The target is a DUF2147 domain-containing protein from Hyphomicrobiales.

Target sequence: MNVVRLRLALTAFLMTTSPSLADDVLGTWSRDNGAVHVKFDTCGDAICGNIAWLKPGANTKAKVGQRLFYDMRPDGTNSWTGRAVNPDNGSIYSGKMAIEGSTLSTSGCIIGGLICKSANWRRVP

Starting nanobody, numbered sequentially along the chain: QLQLVESGGGLVQAGGSMRLSCAASRNVEKDSVGWHRQAPGKQRELVAKIFNRFKDYADSVKGRFTISRDNTKNTVYLQMNSLKVEDTAVYYCAAYSEDEDRIYWGQGTQVTVSS

Modelled complex:
Amino acid sequence: MNVVRLRLALTAFLMTTSPSLADDVLGTWSRDNGAVHVKFDTCGDAICGNIAWLKPGANTKAKVGQRLFYDMRPDGTNSWTGRAVNPDNGSIYSGKMAIEGSTLSTSGCIIGGLICKSANWRRVP
Amino acid sequence: QLQLVESGGGLVQAGGSMRLSCAASRNVEKDSVGWHRQAPGKQRELVAKIFNRFKDYADSVKGRFTISRDNTKNTVYLQMNSLKVEDTAVYYCAAYSEDEDRIYWGQGTQVTVSS
């Protein structure tokens, strides 16, 4: 009766069901200006974001499927750091992104420069 | 419209410390704000920048200079420690406004490090 094995198994089970720390950023997000959707997926051991949709008639060199975010790696709770690229001129940014509530915030700066840009995004159902 | 006024420059001996202040005419919490310097005969270079919670430094000043911001005073500071003669330059505060896609510059303050 009183098998210590059964109690240890129940205790271990309680410790193996952590909440998903899977990246909440995965999936499709719409920029608040309505012009672009980006889909974030895993790419190797990092996260990449590719254009999933562009507003018709947009004045841009960007194409659907083009990678905008790459090498995004965890940098705290619900936050990531990596690289971003401006699809119109090819400029590379040191990029950061974070989720706060229902909002994804992205920001980045040209390396060694003062120019920094930011955007807010909402999840696309 | 953004006006930037630097203060705190002057003469200091090598190994000393100095703090520069950049007073902005409005809140700059959401702007990228940085310190550039220009030594005689050299191009202006970015030495420190603050944007959101992120700070960046030129390799030549890492570990010696610290940028900080007091949003209640609309002021950005550059704390300069372990100063070297090579740090002698005019120091400029600059802010990038994303809304206007424009960089605003202060008039500069001279820092002279004597040996």

All structures and binding effects described here were computed, not measured.

## Variant 1: K49D/N52D/A95I

In the binder's CDR2, K49 lay against target C109, L114 and C116 and hydrogen-bonded to the G113 backbone. Binder N52 and A95 only grazed target S107 and L114, respectively. According to the structural model, these replacements sharply decreased binding. No reliable pose emerged. Losing the long lysine is a plausible cause, though it was not tested alone.

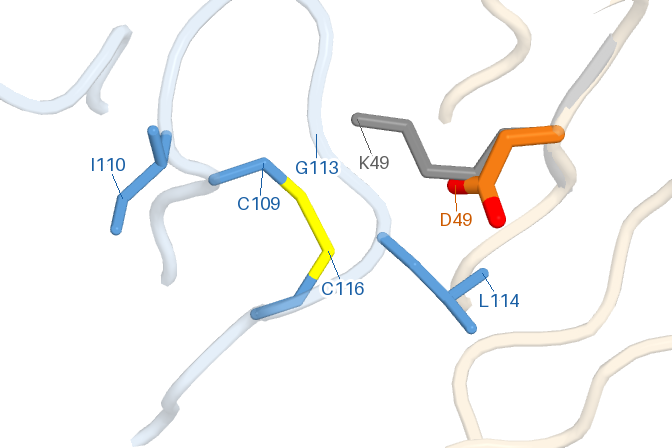
K49D overlaid on the earlier pose near target C109, G113, L114 and C116, with the old side chain gray, the new one orange and target residues blue. These views use one predicted model apiece and draw its polar contacts as dashes; some don't hold up in repeat predictions, and the text doesn't count them.

## Variant 2: G34R/F51Y/E98D

Binder G34 brushed target L114, F51 covered S107, C109, C116 and S118, and E98 met K117 and the S118 backbone. The takeaway for this trio: predicted binding deteriorated badly. The complex could not be modelled with confidence, leaving the responsible replacement unclear.

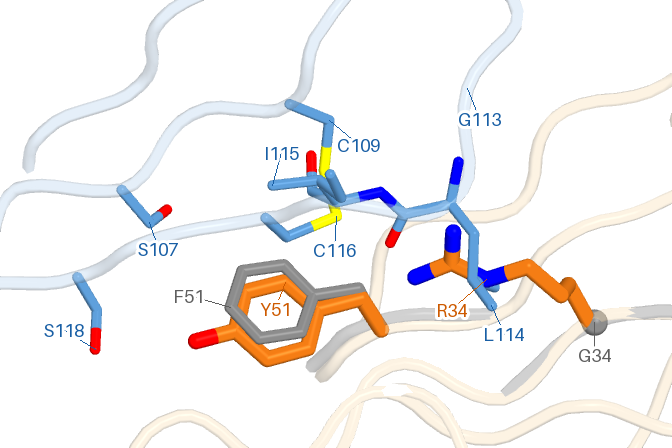
F51Y and G34R overlaid on the earlier pose, near target C109, L114 and C116.

## Variant 3: Y96L

In CDR3, Y96 rested on target loop residues L114 and I115 and hydrogen-bonded to K117. On a quick pass, Y96L seemed to hurt predicted binding. Leucine only skimmed target C116, K117 and S118, and the pose shifted, forming some new contacts but pulling binder S32 off L114 and C116. The tyrosine probably helped anchor the nanobody.

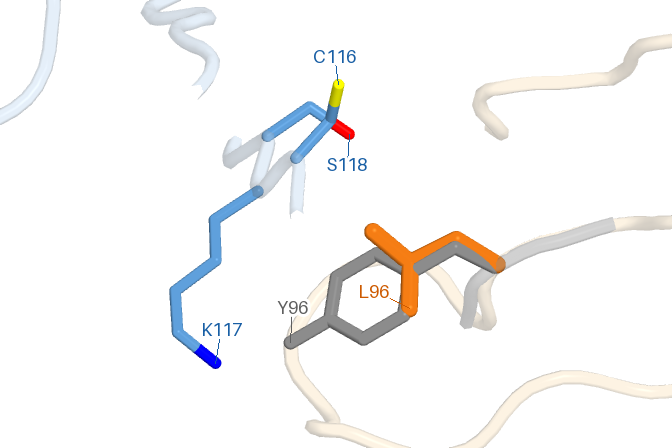
Y96L near target C116, K117 and S118, with the old binder overlaid on the new pose.

## Variant 4: V33I

V33, in CDR1, made only glancing contact with target L114. For this binder, V33I was predicted to be roughly binding-neutral. Isoleucine stayed just as peripheral, so its extra carbon apparently had little to offer.

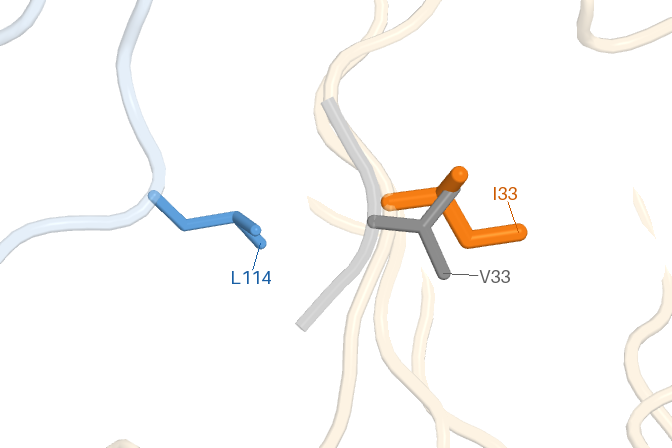
V33I beside target L114.

## Variant 5: K49W/F51L/F54D

These replacements all fell in CDR2, where K49 and F51 shared target C109 and C116, and F54 leaned on target K96. According to the structural model, binding decreased steeply. There was no dependable pose to inspect, but changing three packing residues together may have disrupted too much of the surface.

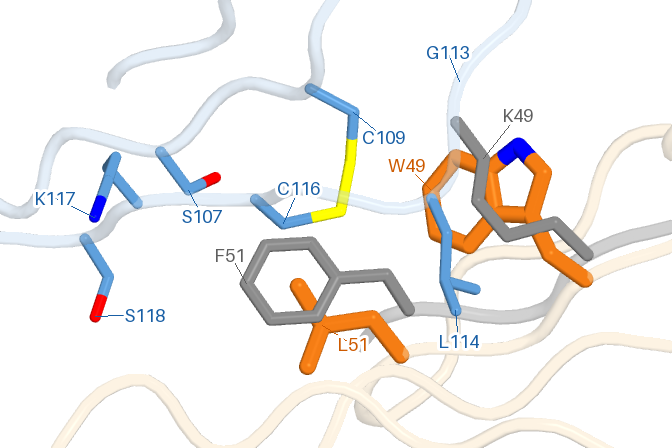
K49W and F51L near target S107, C109, L114 and C116.

## Variant 6: R53Q

R53, also in CDR2, scarcely reached target S79 and A98. The takeaway for R53Q: predicted binding improved, and this variant became the current lead. Glutamine made no persistent target contact, so direct interactions did not explain the gain. A long, positive side chain may simply have suited this edge poorly.

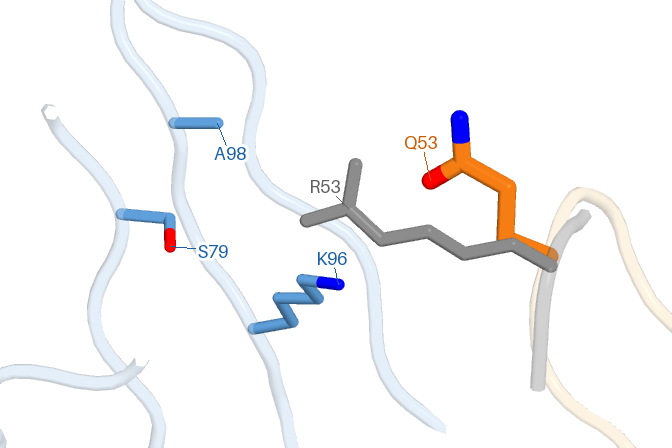
R53Q near target S79, K96 and A98.

## Variant 7: A95L

A95, in CDR3, was only just in reach of target L114. At a glance, A95L seemed binding-neutral in the prediction and was not kept. Leucine hardly touched L114 either, suggesting that hydrophobic bulk here added little to the interface.

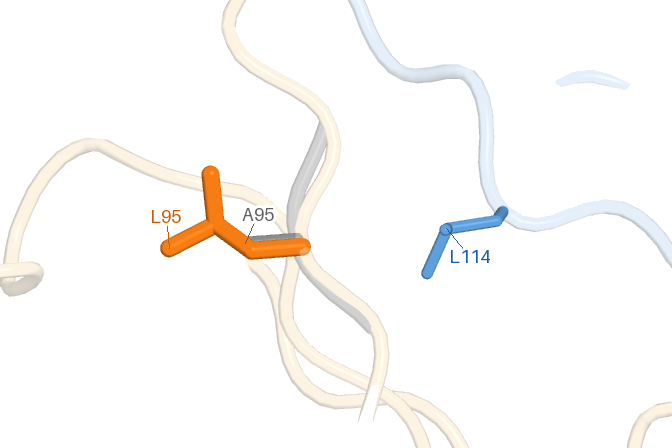
A95L beside target L114.

## Variant 8: F51A

In the current lead, the F51 ring sat against target C109, C116 and K117. For this binder, F51A helped predicted binding and was carried forward.

Alanine retained only the C116 contact, and binder S32 lost its hydrogen bond to target L114. However, binder N52 now packed against target S118 and hydrogen-bonded to the backbones of T106 and A119. Removing the ring probably let CDR2 settle onto the target's strands.

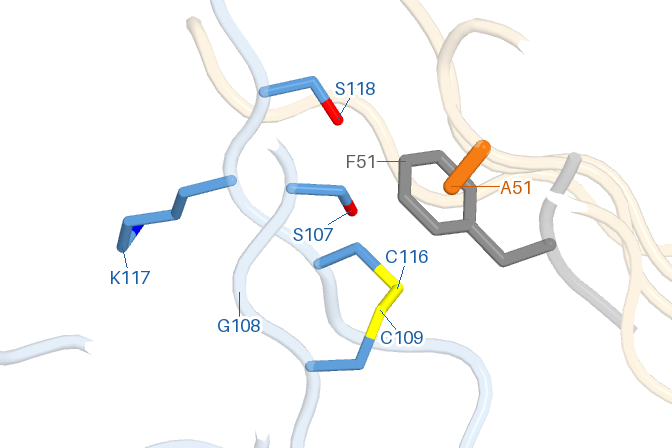
F51A near target S107, C109, C116, K117 and S118.

## Variant 9: E98G

In CDR3, E98 lay along target K117 and hydrogen-bonded to the S118 backbone. According to the structural model, E98G decreased binding. Glycine held no lasting contact, which likely loosened CDR3's grip on this strand and may have made the loop more flexible.

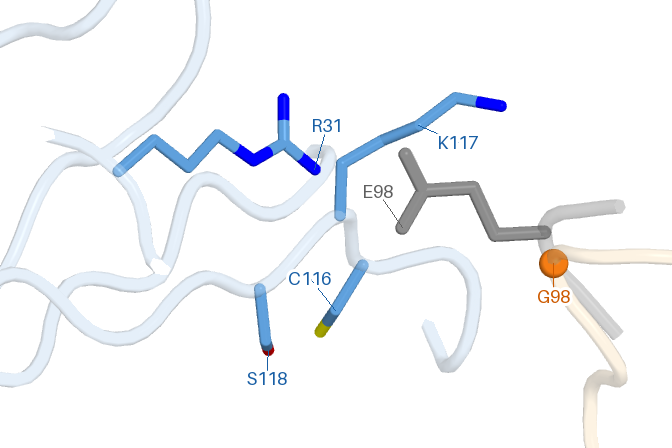
E98G near target R31, K117 and S118.

## Variant 10: G34Y

G34, in CDR1, lightly touched target L114. The takeaway for G34Y: computed binding deteriorated severely. No trustworthy pose was found. Because glycine has no side chain, it may have left room for L114 that a tyrosine ring would occupy.

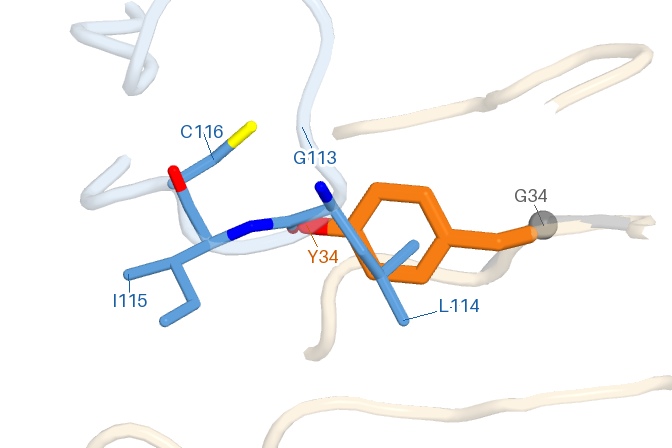
G34Y overlaid on the earlier pose, near target G113, L114, I115 and C116.

## Variant 11: F54Y/A94S/E98W

Binder F54 now spread across target strand residues K96, M97, A98, S105, T106 and S107. In CDR3, A94 grazed target L114, while E98 held K117 and S118. On a quick pass, the combination seemed to hurt predicted binding greatly. Without a convincing pose, the effects of the two added hydroxyls and the bulky tryptophan could not be separated.

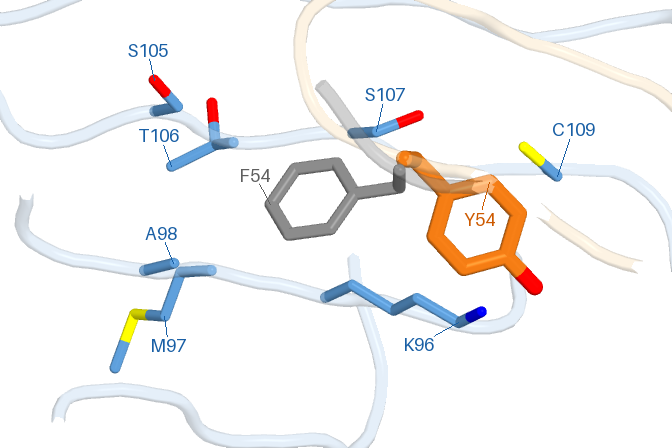
F54Y overlaid on the earlier pose, near target K96 to A98 and S105 to S107.

## Variant 12: Q53N

In the current lead, Q53 touched target S105 and hydrogen-bonded to it. For this binder, Q53N was about neutral for predicted binding and was not retained. The shorter asparagine lost S105, but hydrogen bonds appeared from binder S32 to target L114 and from the binder's K55 backbone to target K96. Gains and losses may have cancelled.

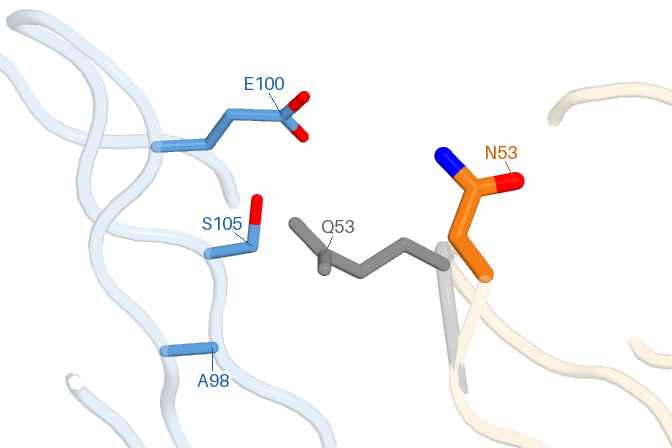
Q53N near target A98, E100 and S105.

## Variant 13: A94F

The binder's small A94 sat at the fringe of target L114. According to the structural model, A94F decreased binding. Phenylalanine did pack against L114, as did binder I103 and W105, but binder S32 and K49 lost their packing there, and framework L46 left target G113. The new contacts seemingly came at the expense of a better seat for the loop.

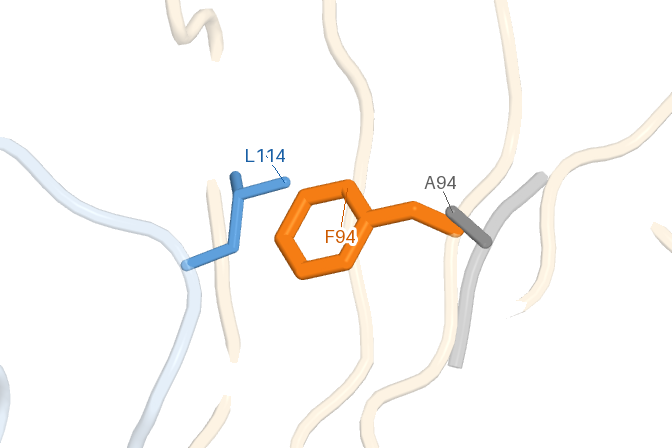
A94F beside target L114.

## Variant 14: G34V

This replacement put a small, branched side chain where binder G34 had brushed target L114. The takeaway for G34V: predicted binding deteriorated sharply. Valine pressed on L114, while binder S32 and H36 stopped packing against it and L46 lost target G113. Even modest bulk appeared to displace the loop.

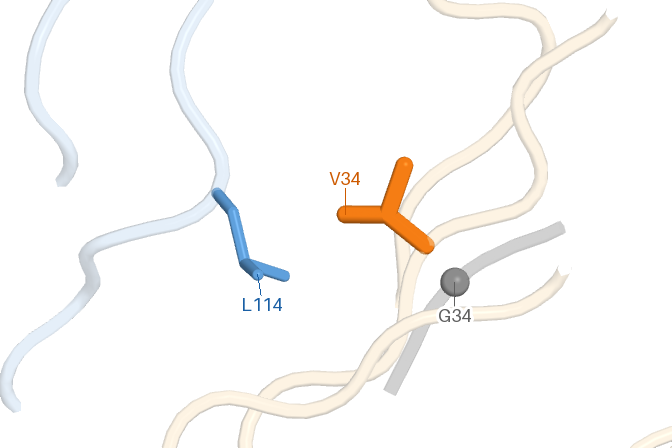
G34V beside target L114.

## Variant 15: Q53I/E98Q/I103V

Binder Q53 hydrogen-bonded to target S105, E98 engaged K117 and S118, and I103, in CDR3, rested on I115. On a quick pass, the trio seemed to help predicted binding, and it became the current lead.

I53 still lay against target S105, without the hydrogen bond. Q98 preserved both of glutamate's contacts, suggesting that a negative charge was unnecessary there. V103 only skimmed target L114 and I115, and binder S32 traded packing on L114 for a hydrogen bond to its backbone. No single replacement could be given the credit.

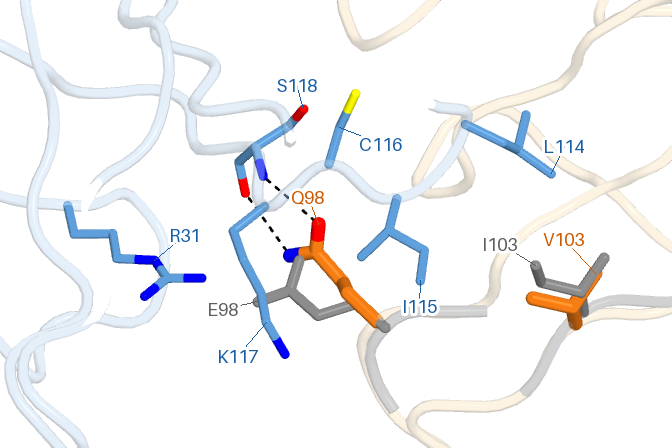
E98Q and I103V near target L114, I115, K117 and S118.

## Variant 16: S32I/G34W/Q98H

In CDR1, S32 hydrogen-bonded to the target's L114 backbone and touched C116, with G34 just reaching L114. Binder Q98 held target K117 and S118. For this binder, the set was predicted to hinder binding severely. No credible pose resulted. Tryptophan crowding L114 would fit the other replacements of G34, though the lost serine hydroxyl or the histidine could also have mattered.

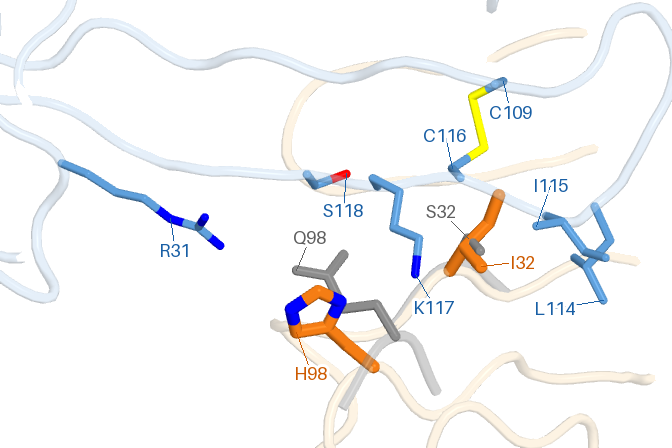
Q98H and S32I overlaid on the earlier pose, near target L114, C116, K117 and S118.

## Variant 17: G34Y

G34Y was tried again, now in the lead carrying Q53I/E98Q/I103V, where G34 still grazed target L114. According to the structural model, it decreased binding. Tyrosine packed against target L114 and C116 and hydrogen-bonded to both backbones. Meanwhile, binder S32 lost its hydrogen bond to target L114, L46 lost G113 and K49 lost C109. The ring apparently disturbed more than it contributed.

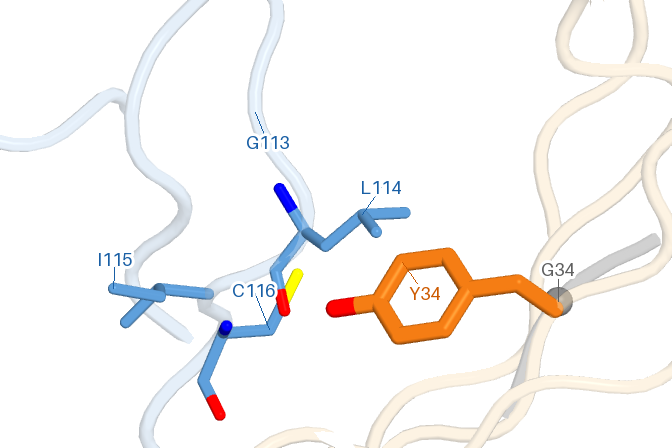
G34Y near target G113, L114, I115 and C116.

## Variant 18: A94L

Binder A94 still had only a faint contact with target L114. The takeaway for A94L: modelled binding deteriorated. Leucine packed against L114, but framework H36 no longer did. As with phenylalanine, a larger side chain here seemed to compete with the loop's existing partners.

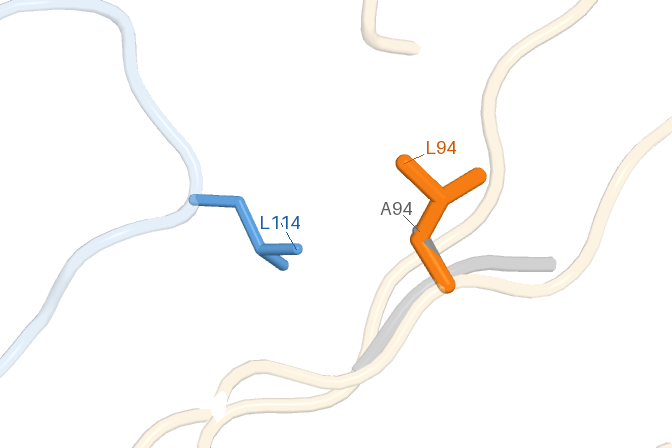
A94L beside target L114.

## Variant 19: N52K/I53G/Q98E

Binder N52 hydrogen-bonded to target N120 and the T106 and A119 backbones, and touched S118. I53 rested on target S105, and Q98 on K117 and S118. On a quick pass, these replacements seemed to hurt predicted binding badly.

Neither K52 nor G53 kept a stable contact, and binder A51 came off target C116. E98 maintained glutamine's contacts and added a hydrogen bond to target S118. The damage therefore probably arose in CDR2, although the replacements were not separated.

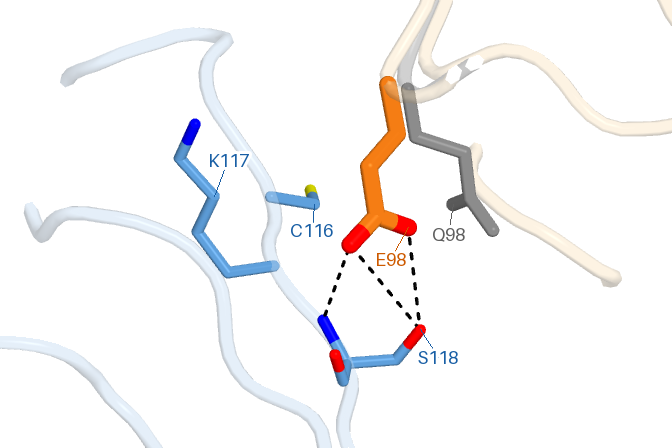
Q98E near target C116, K117 and S118, with the old binder overlaid on the new pose.

## What the target wants

The best design was variant 15, which carried F51A/R53I/E98Q/I103V relative to the start. It ranked far above the starting nanobody in predicted binding, with a confidently modelled interface.

Final sequence: QLQLVESGGGLVQAGGSMRLSCAASRNVEKDSVGWHRQAPGKQRELVAKIANIFKDYADSVKGRFTISRDNTKNTVYLQMNSLKVEDTAVYYCAAYSQDEDRVYWGQGTQVTVSS

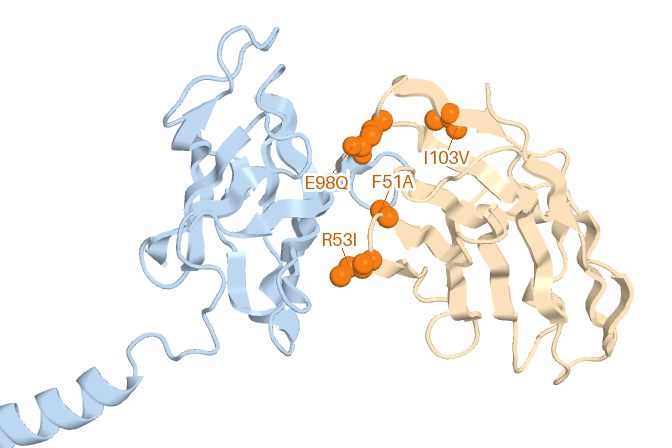
The final complex, with the target pale blue, the binder pale orange and side chains that differ from the start as orange spheres.

Around the target's G113 to C116 stretch, the predictions favored a cradle of binder S32, H36, L46, K49 and Y96. Serine and lysine supplied hydrogen bonds to the target backbone, histidine and leucine supplied packing, and tyrosine both packed and bonded to K117. Glycine at binder position 34 and alanine at 94 appeared to leave room for target L114.

Along the target's strands, they favored a small residue at binder position 51, hydrogen-bonding N52 and the broad ring of F54, with D56 forming a salt bridge to target K96. Binder position 53 accepted glutamine, asparagine or isoleucine, while 98 suited a glutamine or glutamate able to reach the target's S118 backbone.

The predictions argued against added bulk at binder positions 34 and 94, arginine at 53, leucine at 96 and glycine at 98. Replacing K49, N52 or F54 also looked risky, though that evidence came only from combined replacements.